Side-chain swaps in a minibinder against a HEPN domain-containing protein

The target was a HEPN domain-containing protein from unclassified Acidobacteriota.

Target sequence: MAKTKKQRVAEARDHLSRAQQQCDQAATDAWEPAEPADCVTKCFYAFENAVVAAAVGVGIAWTKNHVEKARLAKRLFDENKVRTDVSSNLTWLNPVRKDISYGEPGEELANVDLEDLVSDLEAFINEVEELLVSIEEG

Starting binder: MRRVEVKSYNEDRARLRVYRDGELETLFIDLEEYPLDEWHEVEKKGRVYTLRLFVEGDEIAAEEA

Backbone model:
């Protein structure tokens, strides 16, 4: 059964709410004493949840695969659904997140500007919120 | 003067949401570097924000000049 615009937006807002919650937690992880592994991991999943929120809102199918979510982010940007191409963030963060999950965080984690990462994430979440508002009003 | 949203804070940092040209920017303000009740110029990505953080009730609040 096809979803209505209202149903799509409601589902999208659930994903975006998870992204915002993860963003808020990541911001705390970025403060002294910093928790870089936790911060980066939460930012990665929050970016993915925000991408899925945008896709659901505009009616584009999505999958659980991390690489496919990065491609989805690129598609959303290319189709002018969002103003920021966060596929590079997902592509860059995915191997860092993966190494963390295996207990093998590499030297790259120490070089991440955590507050800048959180700032970029929050800006993207806001872009998706604006998209959802536009869909609701349109 | 415009109110600026303070998203979260602790004793050392405050996380502010500011807008310039319709785009959201998050500022992490070091409260030792930028004491409460004083006007400060904070730069991020080539933009300068003139901010004052202060206590309102039991919370930290912020405003932009």

All structures and outcomes described here were computed from models of the binding interface, not measured.

Trial 1. The binder received Arg13Lys and Lys45Arg. Arg13 had rested on target Trp31 and paired with Glu115, while Lys45, in a loop, had formed a salt bridge with target Asp120. The modelled interface improved, and this variant became the current lead. Lys13 kept the old contacts, and Arg45 bridged target Asp116 as well as Asp120, probably helped by its broad guanidinium group. Binder Lys44 also switched from target Ser119 to Asp116.

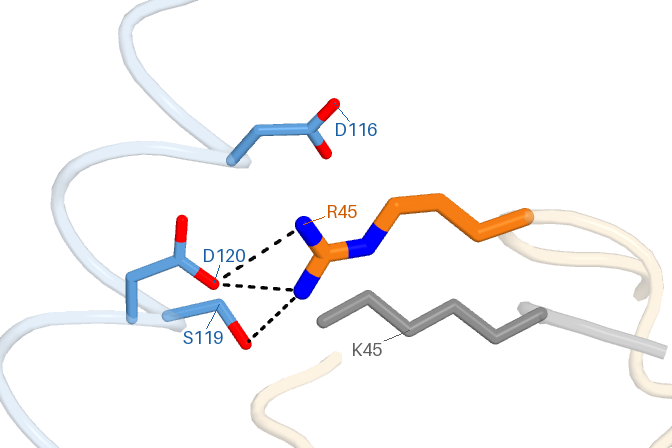
Lys45Arg beside target Asp116, Ser119 and Asp120, with the old side chain gray, the new one orange and target residues blue. Each close-up shows one of several predicted models, with close polar atoms joined by dashes; the description keeps to bonds found in a majority of the models.

Trial 2. Lys13Ile and Glu25Gln replaced the lysine touching target Trp31 and Glu115 and a glutamate hydrogen-bonded to target Ser119. The variant ranked worse and was dropped. It could not be placed reliably on the target. Isoleucine cannot form a salt bridge, which may have mattered, although the glutamine could also have been responsible.

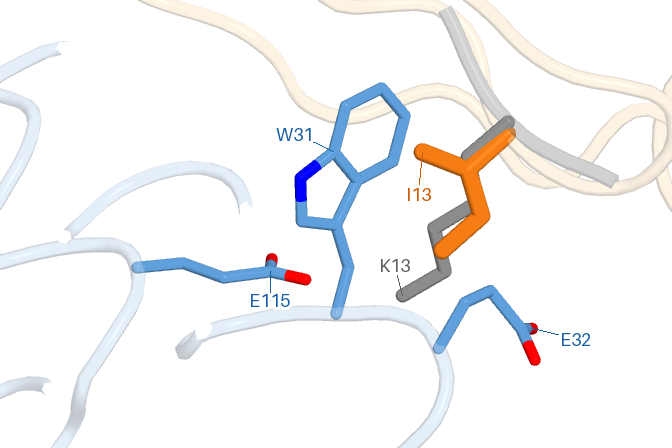
Lys13Ile with target Trp31, Glu32 and Glu115.

Trial 3. Arg15Leu, Leu24Gln and Lys44Arg came together. Arg15 had bridged target Asp24 and Glu122, Leu24 had lain against target Glu122, Ala123 and Asn126, and Lys44 had paired with target Asp116. A large predicted loss left the current lead in place. No dependable binding mode emerged, plausibly because a charge between acidic residues was removed and a nonpolar contact turned polar.

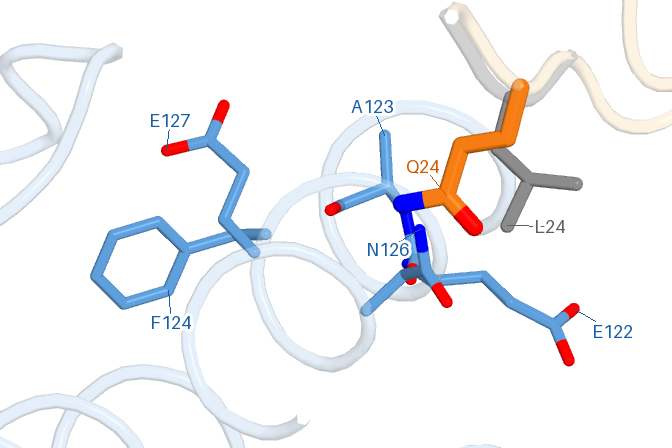
Leu24Gln, laid onto the earlier design's pose, with target Glu122, Ala123, Phe124, Asn126 and Glu127.

Trial 4. Lys13Arg, Leu24Tyr and Glu25Asp altered the binder's contacts with target Trp31 and Glu115, the patch around Ala123, and Ser119, respectively. The modelled interface deteriorated sharply, and the swaps were discarded. The binder's position became uncertain. Arg13 had been accommodated in the starting design, so the bulky tyrosine or the shorter aspartate seemed likelier causes.

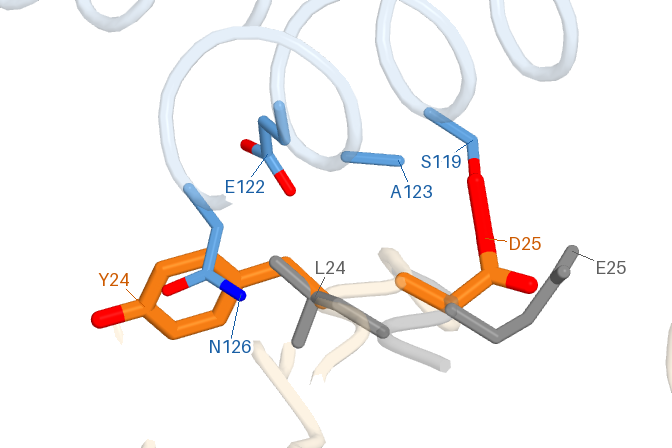
Leu24Tyr and Glu25Asp with target Ser119, Glu122, Ala123 and Asn126.

Trial 5. Lys44Ala and Arg45Asn changed the neighboring residues that paired with target Asp116 and, through Arg45, Asp120. The modelled interaction became much weaker, so the current lead stood. The model settled on no clear arrangement, suggesting that this acidic stretch of helix needed positive charge opposite it.

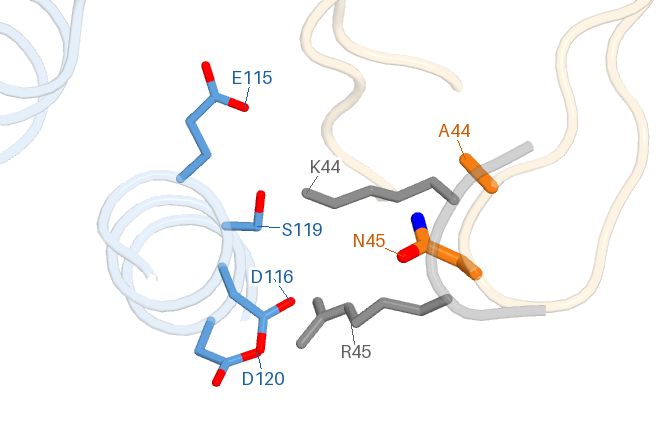
Arg45Asn and Lys44Ala with target Glu115, Asp116, Ser119 and Asp120.

Trial 6. Lys13Arg and Arg45Lys restored the original residues facing target Trp31 and Glu115, and Asp116 and Asp120. Leu51Val shortened a side chain with no lasting target contact. This combination ranked worse and was set aside. Its placement was unreliable. The result fit a preference for the pair from trial 1, though the valine could have contributed.

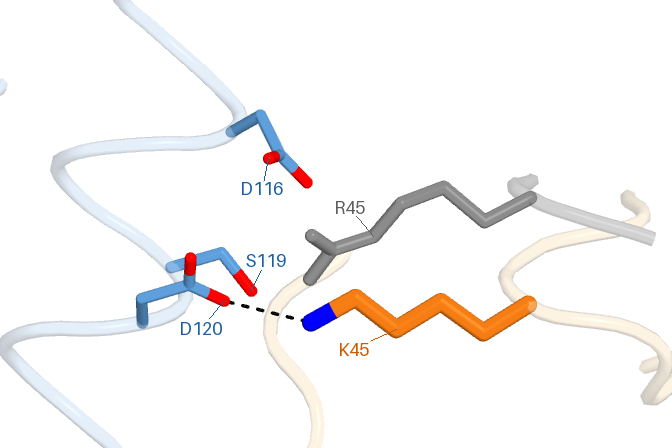
Arg45Lys with target Asp116, Ser119 and Asp120.

Trial 7. Lys44Arg was tested alone, at the binder's salt bridge to target Asp116. The ranking was essentially unchanged, and lysine stayed. Arg44 reached target Asp113 and Glu115 as well, while binder Glu23 paired with target Arg83 but approached the like-charged Glu127. Extra salt bridges brought no net benefit, perhaps because lysine already supplied the needed charge.

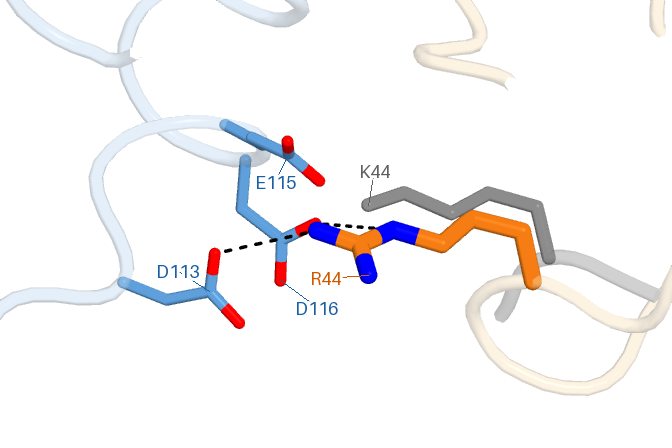
Lys44Arg with target Asp113, Glu115 and Asp116.

Trial 8. Phe28Gln replaced a ring nestled against target Ala27, Trp31, Glu115 and Val118. The predicted loss was large, and phenylalanine was retained. The variant found no trustworthy position on the target. This single swap suggested that the largely hydrophobic patch was an anchor that a polar amide could not cover adequately.

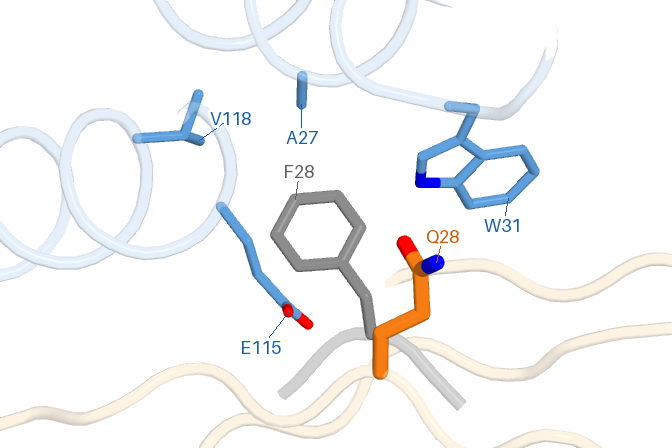
Phe28Gln with target Ala27, Trp31, Glu115 and Val118.

Trial 9. Asn10Gln, Leu24Ala and Phe28Met changed residues lying against target Trp31, the Ala123 patch and the hydrophobic patch around Val118, respectively. The design ranked far worse and went no further. No well-defined complex was predicted. Alanine offers little packing surface and methionine lacks a flat ring, so either could have loosened the fit.

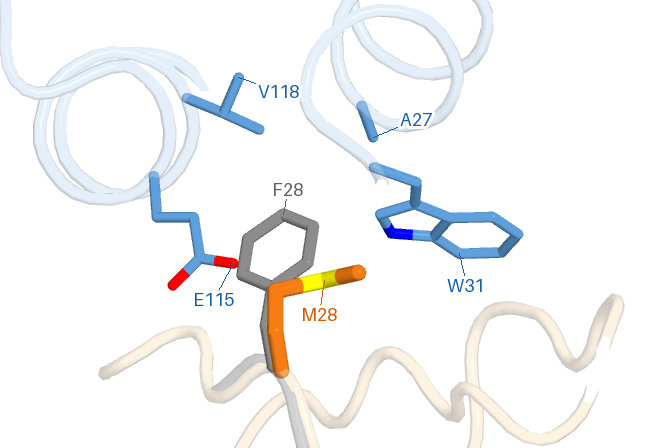
Phe28Met, laid onto the earlier design's pose, with target Ala27, Trp31, Glu115 and Val118.

Trial 10. Glu23Arg and Leu53Val changed residues that had no consistent target contact in the current lead. The modelled interaction got stronger, and both were carried forward. Arg23 formed a salt bridge with target Glu127 and a hydrogen bond with Thr84, despite the like charge of nearby Arg83, and the backbone of binder Gly22 bonded to that arginine. Val53 stayed off the interface, making the charge reversal the likelier, though unproven, source of the gain.

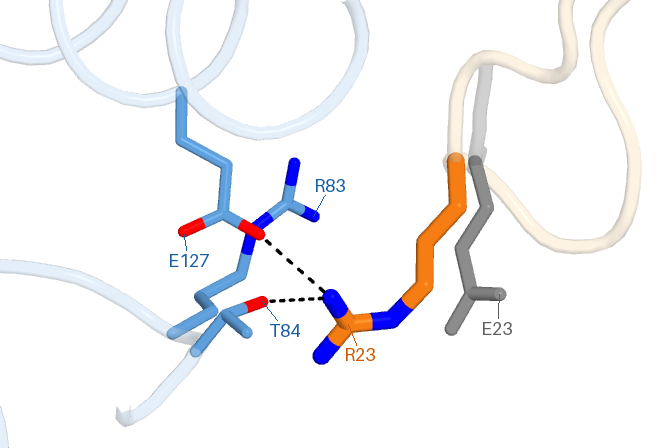
Glu23Arg with target Arg83, Thr84 and Glu127.

Trial 11. Tyr9Phe and Ala14Val, at residues that only grazed target Trp31, accompanied Lys44Arg at the bridge to target Asp116. The modelled interface was about as good as before, and none was adopted. Phe9 still grazed the tryptophan, Val14 made no regular contact, and binder Asn10 settled against it. Arg44 again added target Asp113 and Glu115 without evident benefit.

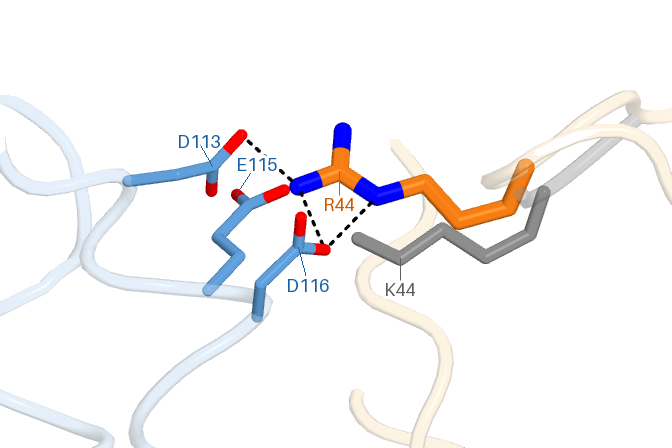
Lys44Arg with target Asp113, Glu115 and Asp116.

Trial 12. The swaps were Tyr9Asp, Arg17Tyr and Leu24Met. Tyr9 had brushed target Trp31, Arg17 had hydrogen-bonded to target Asn126, and Leu24 had covered target Glu122, Ala123 and Asn126. A large predicted gain made this the current lead. Asp9 packed and hydrogen-bonded with target Trp31, Tyr17 did likewise with Glu122, and Met24 kept leucine's partners. Elsewhere, binder Lys7 paired with target Asp24, Phe28 reached target Ala30, and Arg45 bonded to the backbone of target Asp116, while the Arg15 contact with target Trp31 and the Gly22 bond disappeared. A closer overall fit seemed likely, but no single swap could be credited.

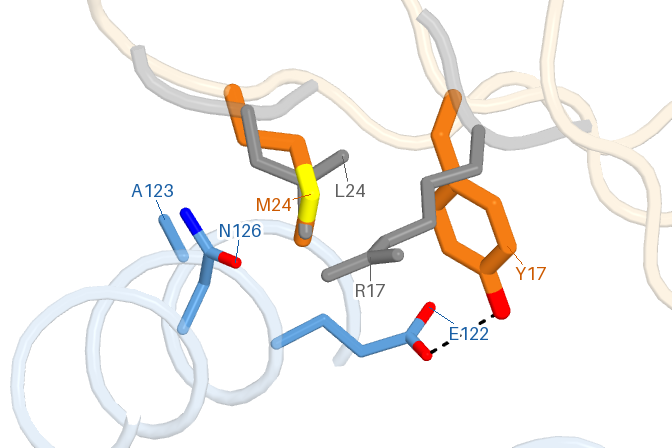
Leu24Met and Arg17Tyr with target Glu122, Ala123 and Asn126.

Trial 13. Arg15Ile replaced the residue bridging target Asp24 and Glu122 and resting on Ala27, while Glu25Asp shortened one that skimmed target Ser119. The modelled interaction weakened greatly, and both were rejected. The binder lacked a convincing placement. As in trial 3, a hydrophobic residue at position 15 could not pair with the acids, although the accompanying swap clouded the cause.

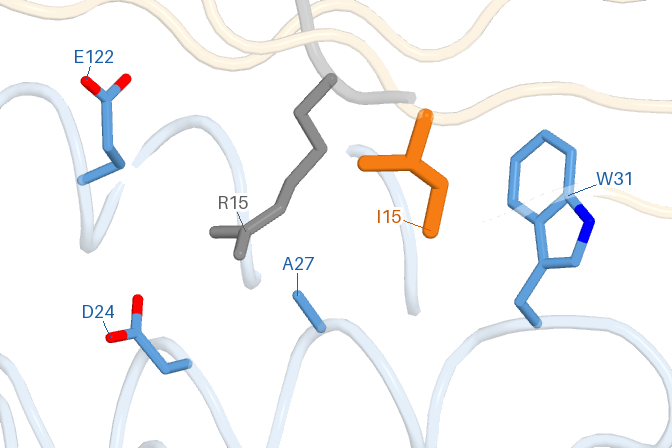
Arg15Ile with target Asp24, Ala27, Trp31 and Glu122.

Trial 14. Tyr19Glu and Asp30Ala changed binder residues in light contact with target Asn126 and Trp31, respectively, and Phe28Leu changed the ring on the hydrophobic patch. The variant ranked far below the current lead and was abandoned. Its binding mode was unresolved. Together with the methionine variant, this hinted that hydrophobicity alone was insufficient at position 28, though added negative charge at 19 may also have hurt.

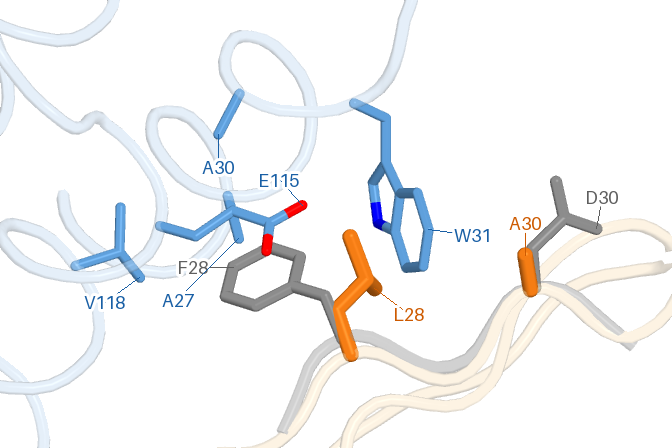
Phe28Leu and Asp30Ala, laid onto the earlier design's pose, with target Ala27, Ala30, Trp31, Glu115 and Val118.

Trial 15. Tyr17Asn replaced the ring packed and hydrogen-bonded against target Glu122, and Arg23His changed a residue now only skimming target Thr84, Asp120 and Ala123. The modelled interface deteriorated markedly, so neither was kept. Asn17 touched Glu122 without the hydrogen bond, and His23 made no stable contact. Binder Asp9 lost target Trp31, Lys7 moved from target Asp24 to Glu122, and Glu25 bonded to target Ser119. The shorter side chains apparently let the interface shift.

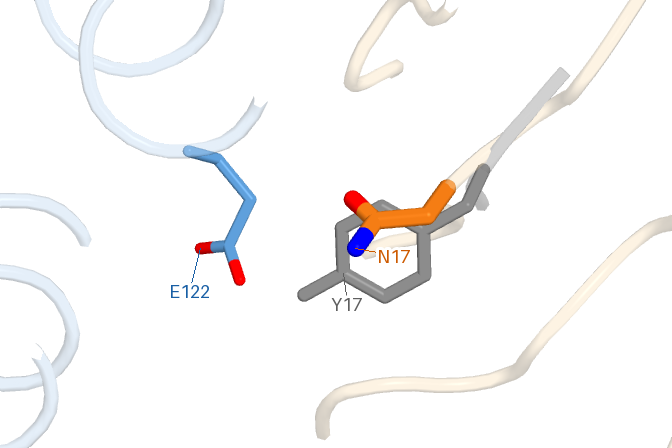
Tyr17Asn with target Glu122.

Trial 16. Glu25Gln changed a marginal contact with target Ser119, and Arg45Ala changed the residue gripping target Asp116 and Asp120. The result was a large predicted loss, and the current lead remained. The complex could not be modelled with confidence. Losing the arginine's salt bridges and backbone hydrogen bond was the more obvious explanation.

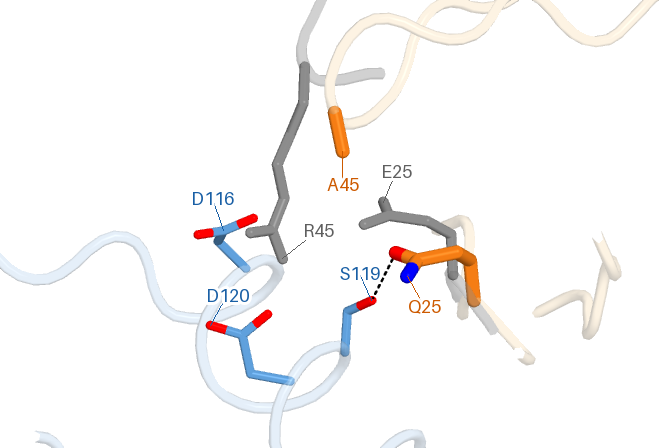
Arg45Ala and Glu25Gln with target Asp116, Ser119 and Asp120.

Trial 17. Val48Thr introduced a hydroxyl at a strand position with no persistent target contact. The design ranked better and became the current lead. Thr48 also stayed clear of the target, and binder Lys13 lost a hydrogen bond to the backbone of target Glu32. The contacts did not explain the gain.

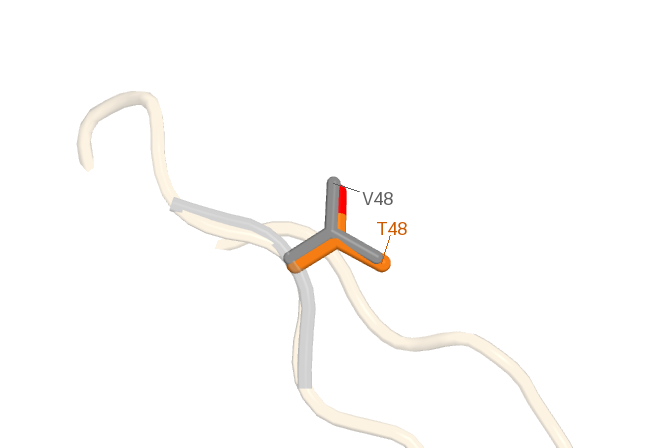
Val48Thr, with no target residue close enough to be drawn.

Trial 18. Arg45Tyr was made alone, at the residue bonded to target Asp116 and Asp120. The modelled interaction got much weaker, and arginine stayed. Tyr45 still lay against Asp116, but the salt bridges and backbone hydrogen bond vanished, and binder Met24 lost target Ala123. Packing apparently could not substitute for positive charge here.

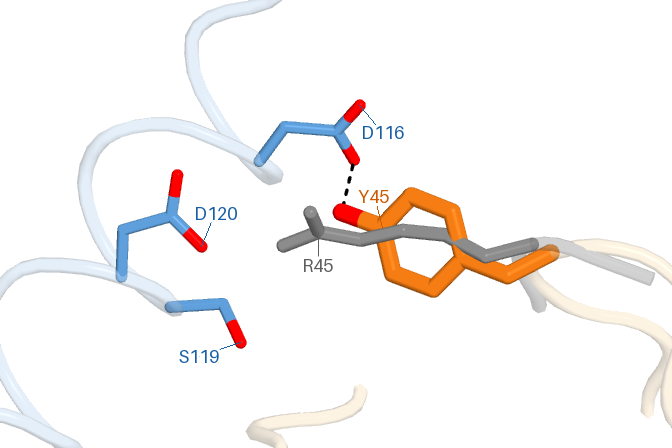
Arg45Tyr with target Asp116, Ser119 and Asp120.

The best design overall came from trial 17. It carried Tyr9Asp, Arg13Lys, Arg17Tyr, Glu23Arg, Leu24Met, Lys45Arg, Val48Thr and Leu53Val, ranked far better than the start, and had a confidently predicted interface.

Final binder: MRRVEVKSDNEDKARLYVYRDGRMETLFIDLEEYPLDEWHEVEKRGRTYTLRVFVEGDEIAAEEA

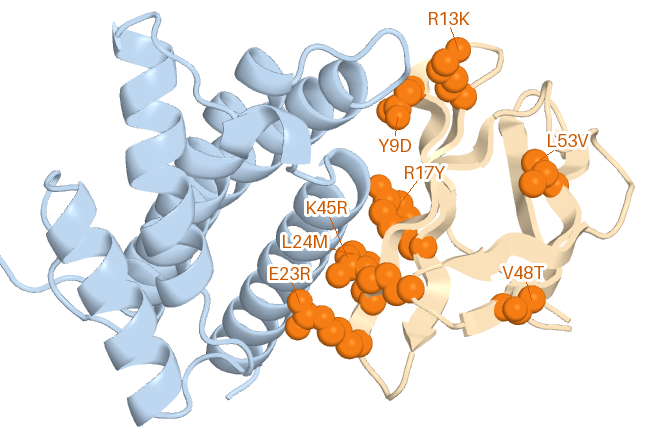
The final complex, with the target pale blue, the binder pale orange and side chains that differ from the start as orange spheres.

Against this target, the predictions favored a hydrophobic anchor surrounded by positive charges. The anchor was binder Phe28, on target Ala27, Ala30, Trp31 and Val118. Binder Arg45 served target Asp116 and Asp120, Arg15 served target Asp24 and Glu122, and either lysine or arginine at 44 suited target Glu115 and Asp116. Binder Lys7 and Arg23 added salt bridges to target Asp24 and Glu127.

Around these, the models favored methionine or leucine at binder position 24 over target Ala123, Tyr17 hydrogen-bonded to target Glu122, and Asp9 and Lys13 against target Trp31. Binder Thr26, never varied, bonded to target Ser119 and Glu122. Single swaps argued most clearly against a polar amide at 28 and loss of the charge at 45. Combined swaps also counted, less certainly, against nonaromatic hydrophobics at 28, uncharged residues at 15, a short side chain at 17, and small, polar or aromatic residues at 24.